The target is an Mrr domain-containing type IV restriction endonuclease protein from Rhodobacterales, or possibly one domain of it.

Target sequence: MATEMELAAILCSLILGGEVEQRHYFDVVDRRHHIRVDCETDSHVVEVGFDDKRSSNDSLHQALFSANLTGKLPMIVIIDTNGFEENVQYQIETVARMTGVSYMTVTEDFLIRWQMTEPFRQNRSTLFRQVETAAVN

Starting nanobody, numbered sequentially like the target: EVQLVESGGGLVQTGGSLRLSCTASGSISRFNSMGWYRQVPGTQYELVAGITSGGTTLYEDSVKGRFTISRDNAKNTLYLQMNSLKPEDTGMYYCAGSLISTKSSSWGQGTQVTVSS

Here is the predicted structure of the unmutated complex.
Amino acid sequence: MATEMELAAILCSLILGGEVEQRHYFDVVDRRHHIRVDCETDSHVVEVGFDDKRSSNDSLHQALFSANLTGKLPMIVIIDTNGFEENVQYQIETVARMTGVSYMTVTEDFLIRWQMTEPFRQNRSTLFRQVETAAVN
Amino acid sequence: EVQLVESGGGLVQTGGSLRLSCTASGSISRFNSMGWYRQVPGTQYELVAGITSGGTTLYEDSVKGRFTISRDNAKNTLYLQMNSLKPEDTGMYYCAGSLISTKSSSWGQGTQVTVSS
């Protein structure tokens, strides 16, 4: 549960400004189905994966189908926790390029550093109020 | 809202040590991360050290090997052990805790650390 979900939440909520785990429904014949988008922004549907994930085609399938369903641009972000295999990275990047899917990688260390510096970005007003109160005295 | 109160700052000579404490009014285990931040006079705030709920730590390069962040969930307290202090470590030190789900942070009022040469 903990670390992978938290890393994805840092990426999606704090960096991309999106919403995690968004559901979208569609009908096939007489039955309603849904797909779950890992991260959704105003402009993109983002599939979030981790560096030991071997099925890059599942990520591309999910990104492309989600993009078609929502009308948004498809993206894949791979979170590197243990170092990439060069072969796996080459394959994912190649297919993403062929299919028009934006592809990027981020490190676990980068996400953790972003999380740790978030207080400066979100609670400036709290710090400002503390300084303002001291000045009045 | 969880309130944070720092203590343990003061005046110390170069090479000395200080231990900062940050005591919370509620459970600190609910924060996704906590950290120590400082403002050196004439500069912007910077991260000194951080710790995630899972125990992963991060240190600014200039303090790595000299400072140690830790926490005690039972006492709802975050610590910063500062060894081998240098004059450039002088500043106001703040404790903060963050929640990803609400995109919010709680800050303490700060404690002054002054390192004399």
């Amino acid at each position: 549960m903990a670390t992978e979900m938290e890393l994805a939440a840092i990426l999606c909520s704090l960096i991309l400004g999106g919403e995690v785990e968004q559901r979208h429904y569609f009908d096939v014949v007489d039955r309603r189905h849904h797909i779950r988008v890992d991260c959704e922004t105003d402009s993109h549907v983002v599939e979030v994966g981790f560096d030991d994930k071997r099925s890059s085609n599942d990520s591309l399938h999910q990104a492309l189908f989600s993009a078609n369903l929502t009308g948004k641009l498809p993206m894949i972000v791979i979170i590197d926790t243990n170092g990439f295999e060069e072969n796996v990275q080459y394959q994912i990047e190649t297919v993403a390029r062929m299919t028009g899917v934006s592809y990027m990688t981020v490190t676990e260390d980068f996400l953790i550093r972003w999380q740790m510096t978030e207080p400066f970005r979100q609670n400036r007003s709290t710090l400002f109020r503390q300084v303002e109160t001291a000045a009045v005295n | 809202e969880v309130q944070l109160v720092e203590s343990g700052g003061g005046l110390v000579q170069t090479g000395g040590s200080l231990r900062l404490s940050c005591t919370a009014s509620g459970s600190i285990s609910r924060f996704n991360s906590m950290g120590w931040y400082r403002q050196v006079p004439g500069t912007q705030y910077e991260l000194v050290a951080g710790i995630t709920s899972g125990g992963t730590t991060l240190y600014e390069d200039s303090v790595k090997g000299r400072f140690t962040i830790s926490r005690d969930n039972a006492k709802n307290t975050l610590y910063l052990q500062m060894n081998s202090l240098k004059p450039e470590d002088t500043g106001m030190y703040y404790c903060a805790g963050s929640l990803i789900s609400t995109k919010s942070s709680s800050w303490g009022q700060g404690t002054q650390v002054t390192v004399s040469s």

All structures and binding changes described here are computed predictions, and none has been checked by measurement.

The starting nanobody is the first template, the design against which a mutant is compared. The first mutant carries Ile100→Met and Ser105→Gly, both in CDR3. Ile100 rests against target Ala9, Ile10 and Leu14, while Ser105 contacts target Pro119 and hydrogen-bonds through its backbone to Asn123. The mutant is dropped, as it is predicted to bind far worse. It cannot be placed reliably on the target. Both replacements are more flexible and may loosen the loop, but their effects cannot be separated.

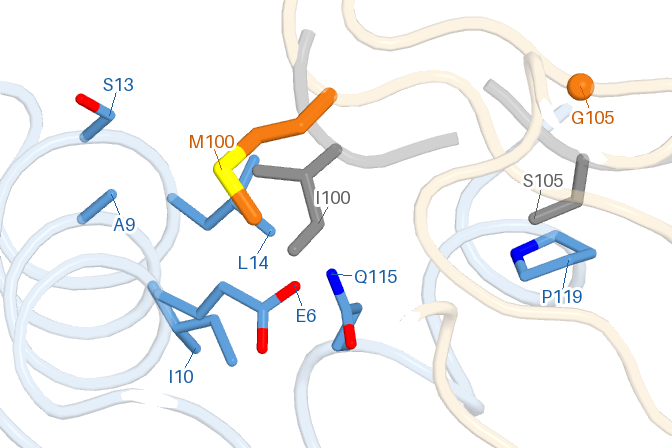
Ile100→Met and Ser105→Gly near target Ala9, Ile10, Leu14 and Pro119, with old side chains in gray, new ones in orange and target residues in blue. The close-ups each come from a single predicted structure, whose polar contacts are dashed; a bond that most other predictions lack is treated as absent in the text.

Ser98→Val and Lys103→Arg also lie in CDR3. Ser98 only grazes target Pro119, and Lys103 contacts target Ser13 and makes a backbone hydrogen bond to Gln122. Together the mutations yield a tighter predicted binder, which becomes the template. Val98 lies against target Glu118 and Pro119. Arg103 runs along target Ser13, Leu14 and Gly17, hydrogen-bonds to the backbone of Ser13 and Gly18, and forms a salt bridge with Glu19. Elsewhere, binder Ser33 gains hydrogen bonds to target Gln115, and binder Glu60 loses its salt bridge to Arg113. Added nonpolar contact and arginine's capacity to donate several hydrogen bonds could each contribute.

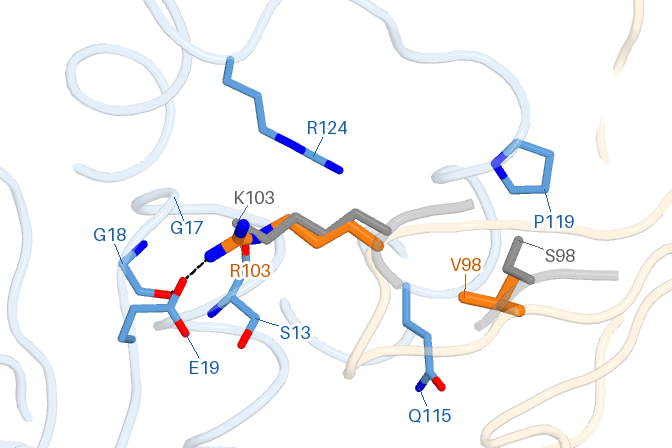
Ser98→Val and Lys103→Arg near target Ser13, Gly18, Glu19 and Pro119.

Ser33→Glu, in CDR1, is paired with Arg103→Lys. Ser33 hydrogen-bonds to target Gln115, and Arg103 engages the target from Ser13 to Glu19. The predicted result is a large reduction in binding, and no dependable complex emerges. Lysine was compatible with a bound structure in the starting design, so suspicion falls on the larger, charged Glu33, although it is not tested alone.

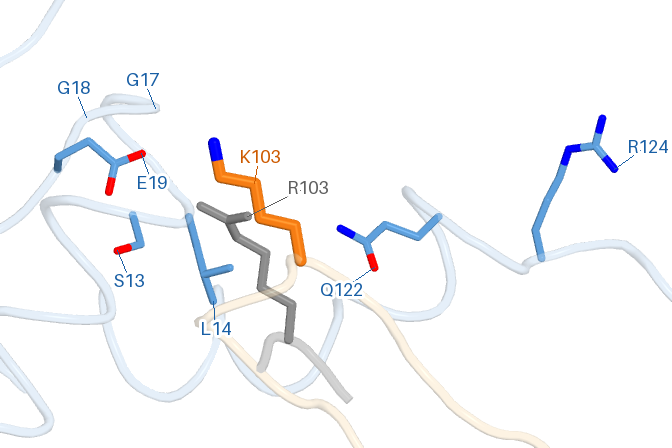
Arg103→Lys near target Ser13, Gly18 and Glu19.

The next mutant combines Thr52→Ile in CDR2 with Arg103→Glu. Thr52 sits at the fringe of target Ile112, Gln115 and Met116, and Arg103 pairs with target Glu19. Predicted engagement of the target wanes. Ile52 reaches target Ala2, but Glu103 makes only a backbone hydrogen bond to Gln122. Reversing the charge beside an acidic partner is a plausible cause, though Ile52 may share responsibility.

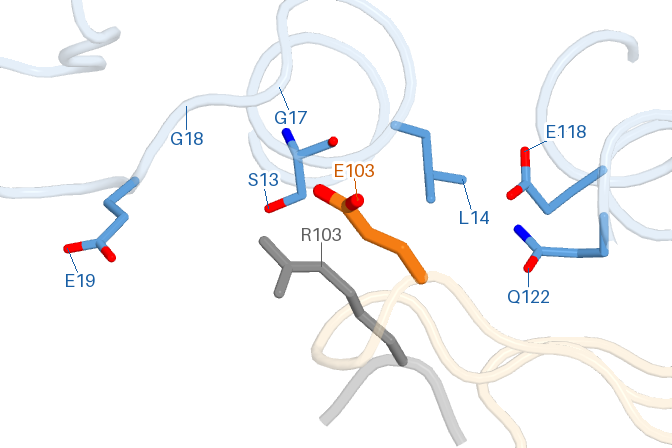
Arg103→Glu near target Gly18, Glu19, Glu118 and Gln122.

Arg103→Asp alone replaces the side chain that bonds to target Glu19 and to the backbone of Ser13 and Gly18. In predicted binding, the advantage goes to the template. Asp103 touches target Leu14 and hydrogen-bonds to Gln122, but it gives up those arginine interactions and sits close to target Glu118. The lost bonds and the repulsion between like charges probably outweigh the new contacts.

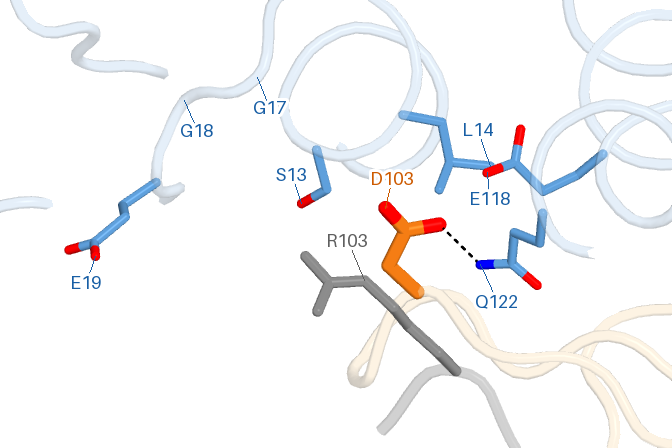
Arg103→Asp near target Leu14, Glu19, Glu118 and Gln122.

Ile100→Trp changes the CDR3 residue that meets Ala9, Ile10 and Leu14 on a target helix. With tryptophan in place, predicted binding is much weaker than for the template, and the model finds no convincing bound arrangement. Since methionine also appears in a poorly scoring mutant, this patch seems to favor a compact, branched side chain over hydrophobicity as such.

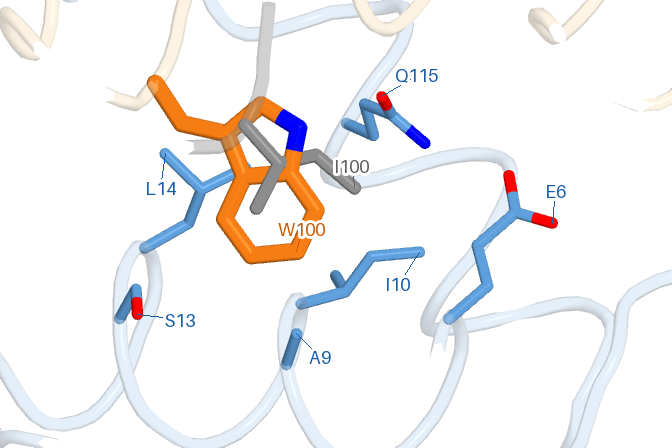
Ile100→Trp near target Ala9, Ile10 and Leu14.

Thr56→Ile alters a CDR2 residue that hydrogen-bonds to the backbone of target Met1. This mutant is kept as the new template, since it is predicted to bind better. Ile56 exchanges the hydrogen bond for nonpolar contact with target Met1 and Ala2, and binder Ser105 and Trp107 regain their interactions with target Asn123. Covering nonpolar surface is probably worth more here than a hydrogen bond that water could equally supply.

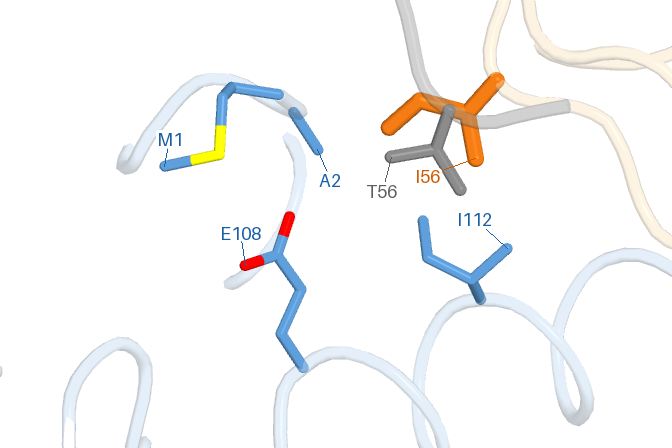
Thr56→Ile near target Met1, Ala2 and Ile112.

Ser33→Ala and Ile56→Ser change the residues that, respectively, hydrogen-bond to target Gln115 and cover target Met1 and Ala2. Applied to the template, they yield a looser predicted binder. Ala33 touches target Gln115 and Met116 without hydrogen bonding, and Ser56 bonds to the Met1 backbone as threonine did. This agrees with a nonpolar preference at position 56, but the loss of the Ser33 hydroxyl may also count.

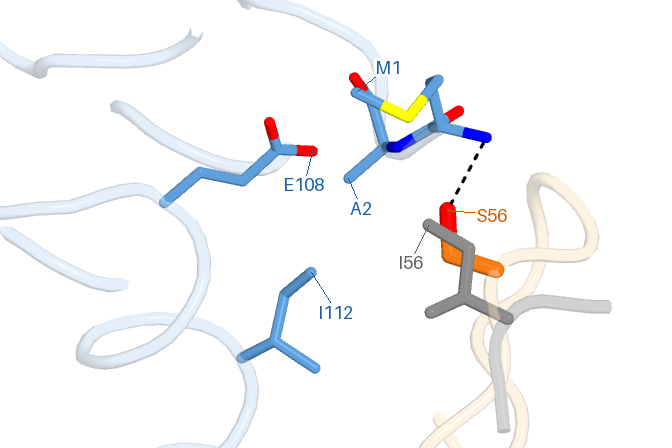
Ile56→Ser near target Met1, Ala2 and Ile112.

Ser105→Thr adds a methyl group to a residue that contacts target Pro119 and makes a backbone hydrogen bond to Asn123. The prediction is essentially no effect on binding, and the template is retained. Thr105 contacts target Pro119 and Gln122, while the Asn123 bond disappears and binder Ala96 and Trp107 lose touch with Pro119 and Phe120, respectively. The site appears to accommodate the methyl group without net benefit.

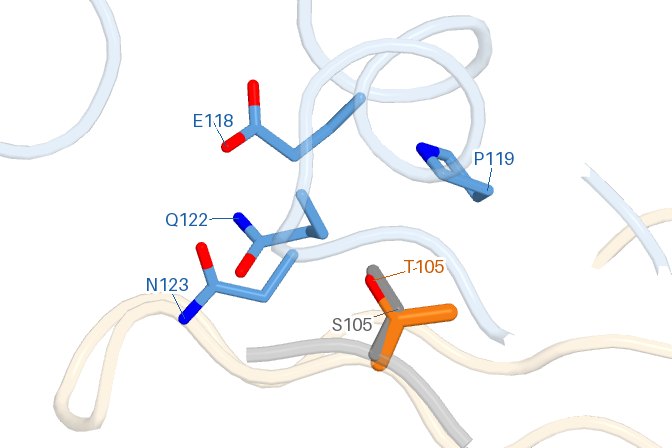
Ser105→Thr near target Pro119, Gln122 and Asn123.

Ile51→Phe and Val98→Tyr introduce aromatic rings into CDR2 and CDR3. Ile51 has only slight contact with target Met116, whereas Val98 rests on target Glu118 and Pro119. Predicted engagement falls sharply, leaving no trustworthy model of the complex. Tyr98 may be too large for the space beside Pro119, or Phe51 may disturb the nanobody itself, since this position usually faces its core.

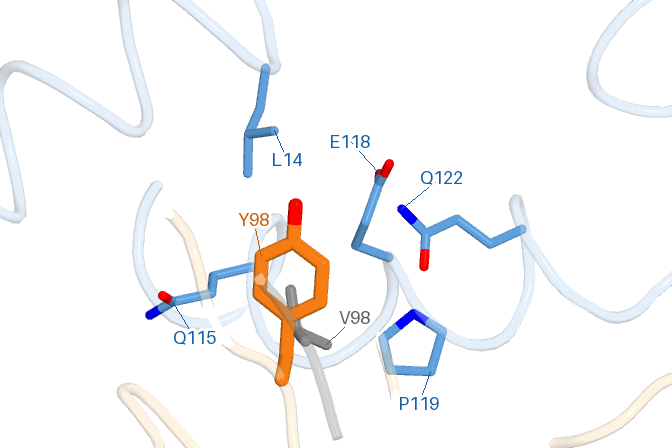
Val98→Tyr near target Gln115, Glu118 and Pro119.

Thr52→Arg and Ser53→Leu are adjacent in CDR2. Thr52 now contacts target Ile112, and Ser53 brushes target Glu6. The predicted comparison favors the template by a wide margin. Arg52 keeps the Ile112 contact, forms a salt bridge with target Glu6 and hydrogen-bonds to Gln115, while Leu53 finds no consistent partner. However, binder Ser33 loses its side-chain bond to Gln115, Ile56 leaves Ala2, and Ser105 loses its bond to Asn123. The added bulk may unsettle neighboring contacts, so a new salt bridge is no guarantee of improvement.

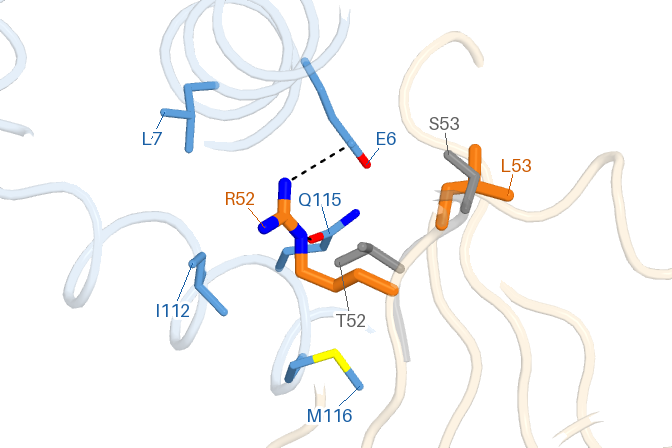
Thr52→Arg and Ser53→Leu near target Glu6, Ile112 and Gln115.

Gly50→Met and Ile51→Trp enlarge two CDR2 residues that only skim target Met116. With both in place, binding is predicted to be far weaker, and the mutant has no well-defined position on the target. Light contact need not mean spare room, because Gly50 may be leaving space for Met116, and Trp51 may strain the nanobody fold.

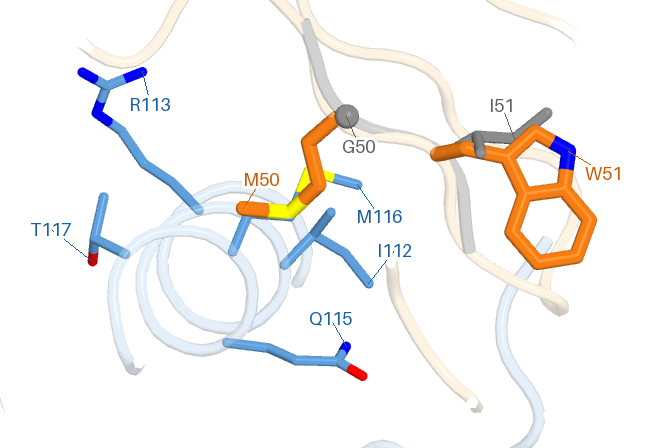
Gly50→Met and Ile51→Trp near target Ile112, Gln115 and Met116, with the mutant overlaid on the template's pose.

Gly50→Leu and Leu58→Tyr lie in the same region, where Gly50 borders target Met116 and Leu58 leans on target Arg113 and Met116. The mutant is set aside, with much poorer predicted binding and no reliable complex. Crowding around Met116 would explain both mutants that enlarge position 50, although each carries a second bulky mutation.

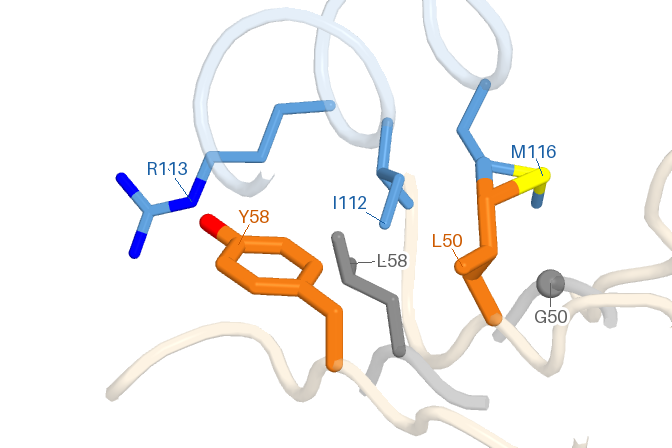
Gly50→Leu and Leu58→Tyr near target Ile112, Arg113 and Met116.

Arg103→Asp is next made in the Ile56 template, where Arg103 contacts target Ser13, Leu14 and Gly17 and hydrogen-bonds to the Ser13 backbone. The mutation again yields a looser predicted binder. Asp103 bonds to target Gln122 but lies near Glu118, and binder Ser105 loses its bond to Asn123. This template's model lacks the Glu19 salt bridge, which suggests that arginine's advantage over aspartate extends beyond that one interaction.

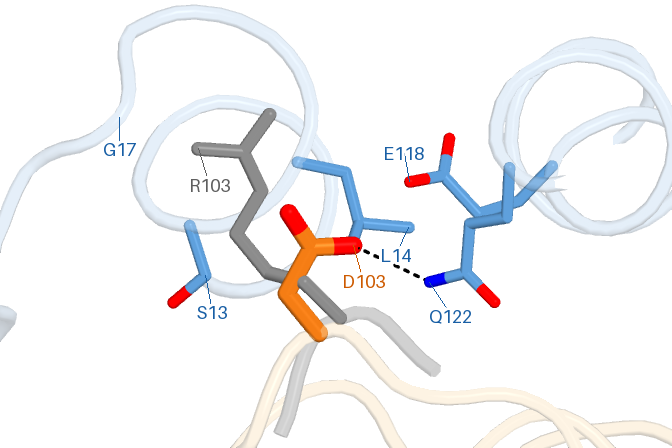
Arg103→Asp near target Ser13, Leu14, Glu118 and Gln122.

Thr52→Asn is combined with Leu99→Ile in CDR3. Thr52 contacts target Ile112, and Leu99 has no persistent target partner. The pair is predicted to enhance binding, and the mutant becomes the template. Asn52 lies only loosely against target Glu6, Ile112, Gln115 and Met116, Ile99 likewise has no stable contact, and binder Ser33 loses its side-chain bond to Gln115. The contacts of the mutated residues do not explain the gain, and neither mutation can be credited individually.

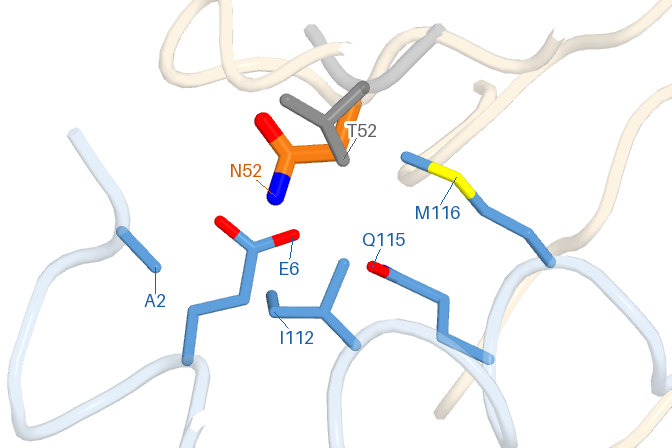
Thr52→Asn near target Glu6, Ile112, Gln115 and Met116.

Arg103→Leu and Ser105→Arg move the positive charge along CDR3. In the current template, Arg103 bonds to target Glu19 and to the backbone of Ser13, Gly17 and Gly18, while Ser105 touches target Pro119 and hydrogen-bonds to Gln122. Predicted engagement declines. Leu103 retains only the contact with Ser13. Arg105 forms a salt bridge and a hydrogen bond with target Glu118 and lies along Pro119 and Gln122, while binder Tyr45 loses target Leu127. The new charge pair apparently cannot replace the network around Arg103.

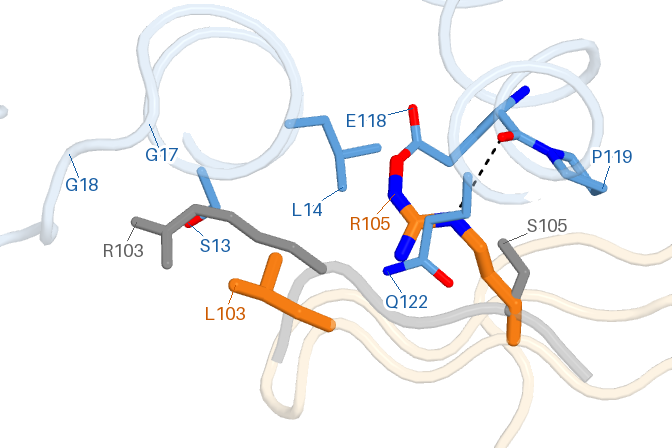
Arg103→Leu and Ser105→Arg near target Ser13, Gly18, Glu118 and Gln122.

Ala96→Pro and Arg103→Tyr affect the base of CDR3, where Ala96 touches target Pro119, and the arginine that reaches target Glu19. The template holds a large advantage in predicted binding, and the mutant's placement is uncertain. Proline may distort the strand leading into the loop, and tyrosine cannot form the salt bridge, so either could be responsible.

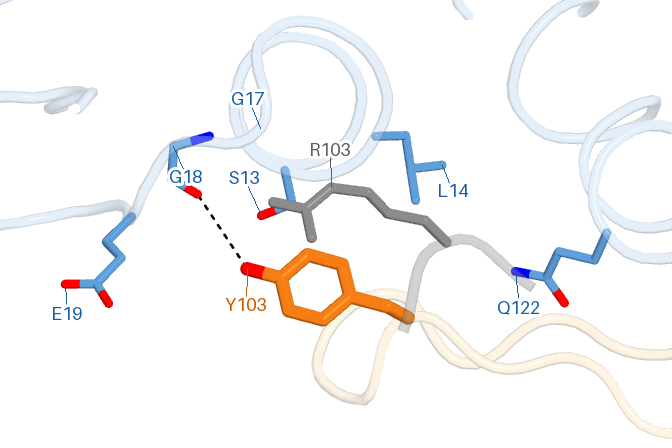
Arg103→Tyr near target Ser13, Gly18, Glu19 and Gln122.

Ser33→Asp is paired with Ile56→Thr. Ser33 contacts target Gln115, and Ile56 now rests against target Ile112. With these mutations, predicted binding is far weaker, and no credible complex is obtained. Earlier templates tolerated Thr56, and the Glu33 mutant fared similarly, which points to a negative charge at position 33 as the likelier problem without proving it.

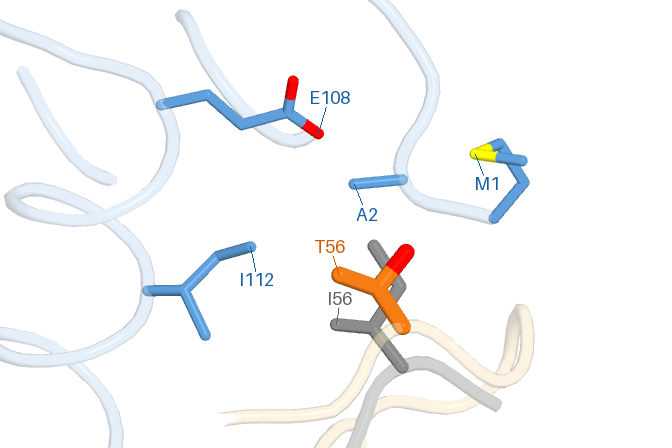
Ile56→Thr near target Met1, Ala2, Glu108 and Ile112.

The best design overall carries Thr52→Asn, Thr56→Ile, Ser98→Val, Leu99→Ile and Lys103→Arg. It is predicted to bind far better than the starting nanobody, with moderate confidence in the modelled interface.

Final sequence: EVQLVESGGGLVQTGGSLRLSCTASGSISRFNSMGWYRQVPGTQYELVAGINSGGITLYEDSVKGRFTISRDNAKNTLYLQMNSLKPEDTGMYYCAGVIISTRSSSWGQGTQVTVSS

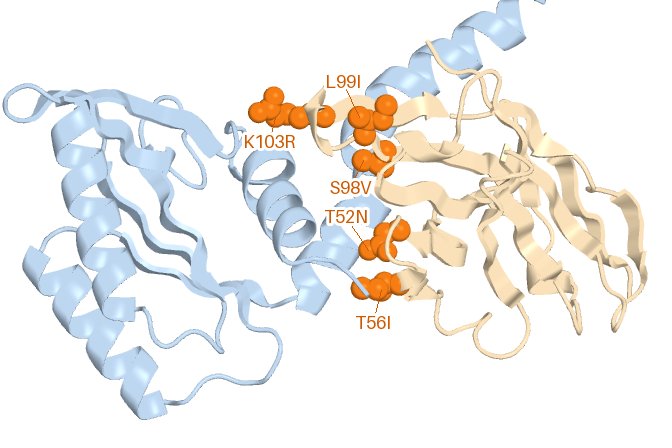
The whole final complex, with the target in pale blue, the binder in pale orange and the side chains that differ from the start as orange spheres.

The predictions favor a binder that covers the helical target surface from Ile112 to Leu127 and reaches across to Glu6 through Glu19. Binder framework residues Tyr37, Tyr45 and Trp107, which were never varied, lay aromatic rings over target Pro119, Phe120 and Leu127, and Tyr37 also hydrogen-bonds to the Met116 backbone. Compact nonpolar side chains complete this surface, with binder Ile56 at target Ile112, Leu58 at Arg113 and Met116, Ala96 and Val98 at Pro119, and Ile100 at Ala9 and Leu14. Among polar positions, the clearest preference is for Arg103, which offers target Glu19 a positive charge and the nearby backbone its hydrogen-bond donors. Small polar residues suit the rest, with Ser33 beside target Gln115, Ser53 bonding to Glu6, and serine or threonine at 105 beside Pro119 and Gln122. Asn52 and Ile99 are favored as a pair, for reasons that remain unclear.

The predictions argue most directly against aspartate at binder position 103 and tryptophan at 100. On the weaker evidence of double mutants, they also disfavor other replacements of Arg103, acidic residues at 33, proline at 96, glycine at 105, and added bulk at positions 50 to 53, 58 and 98.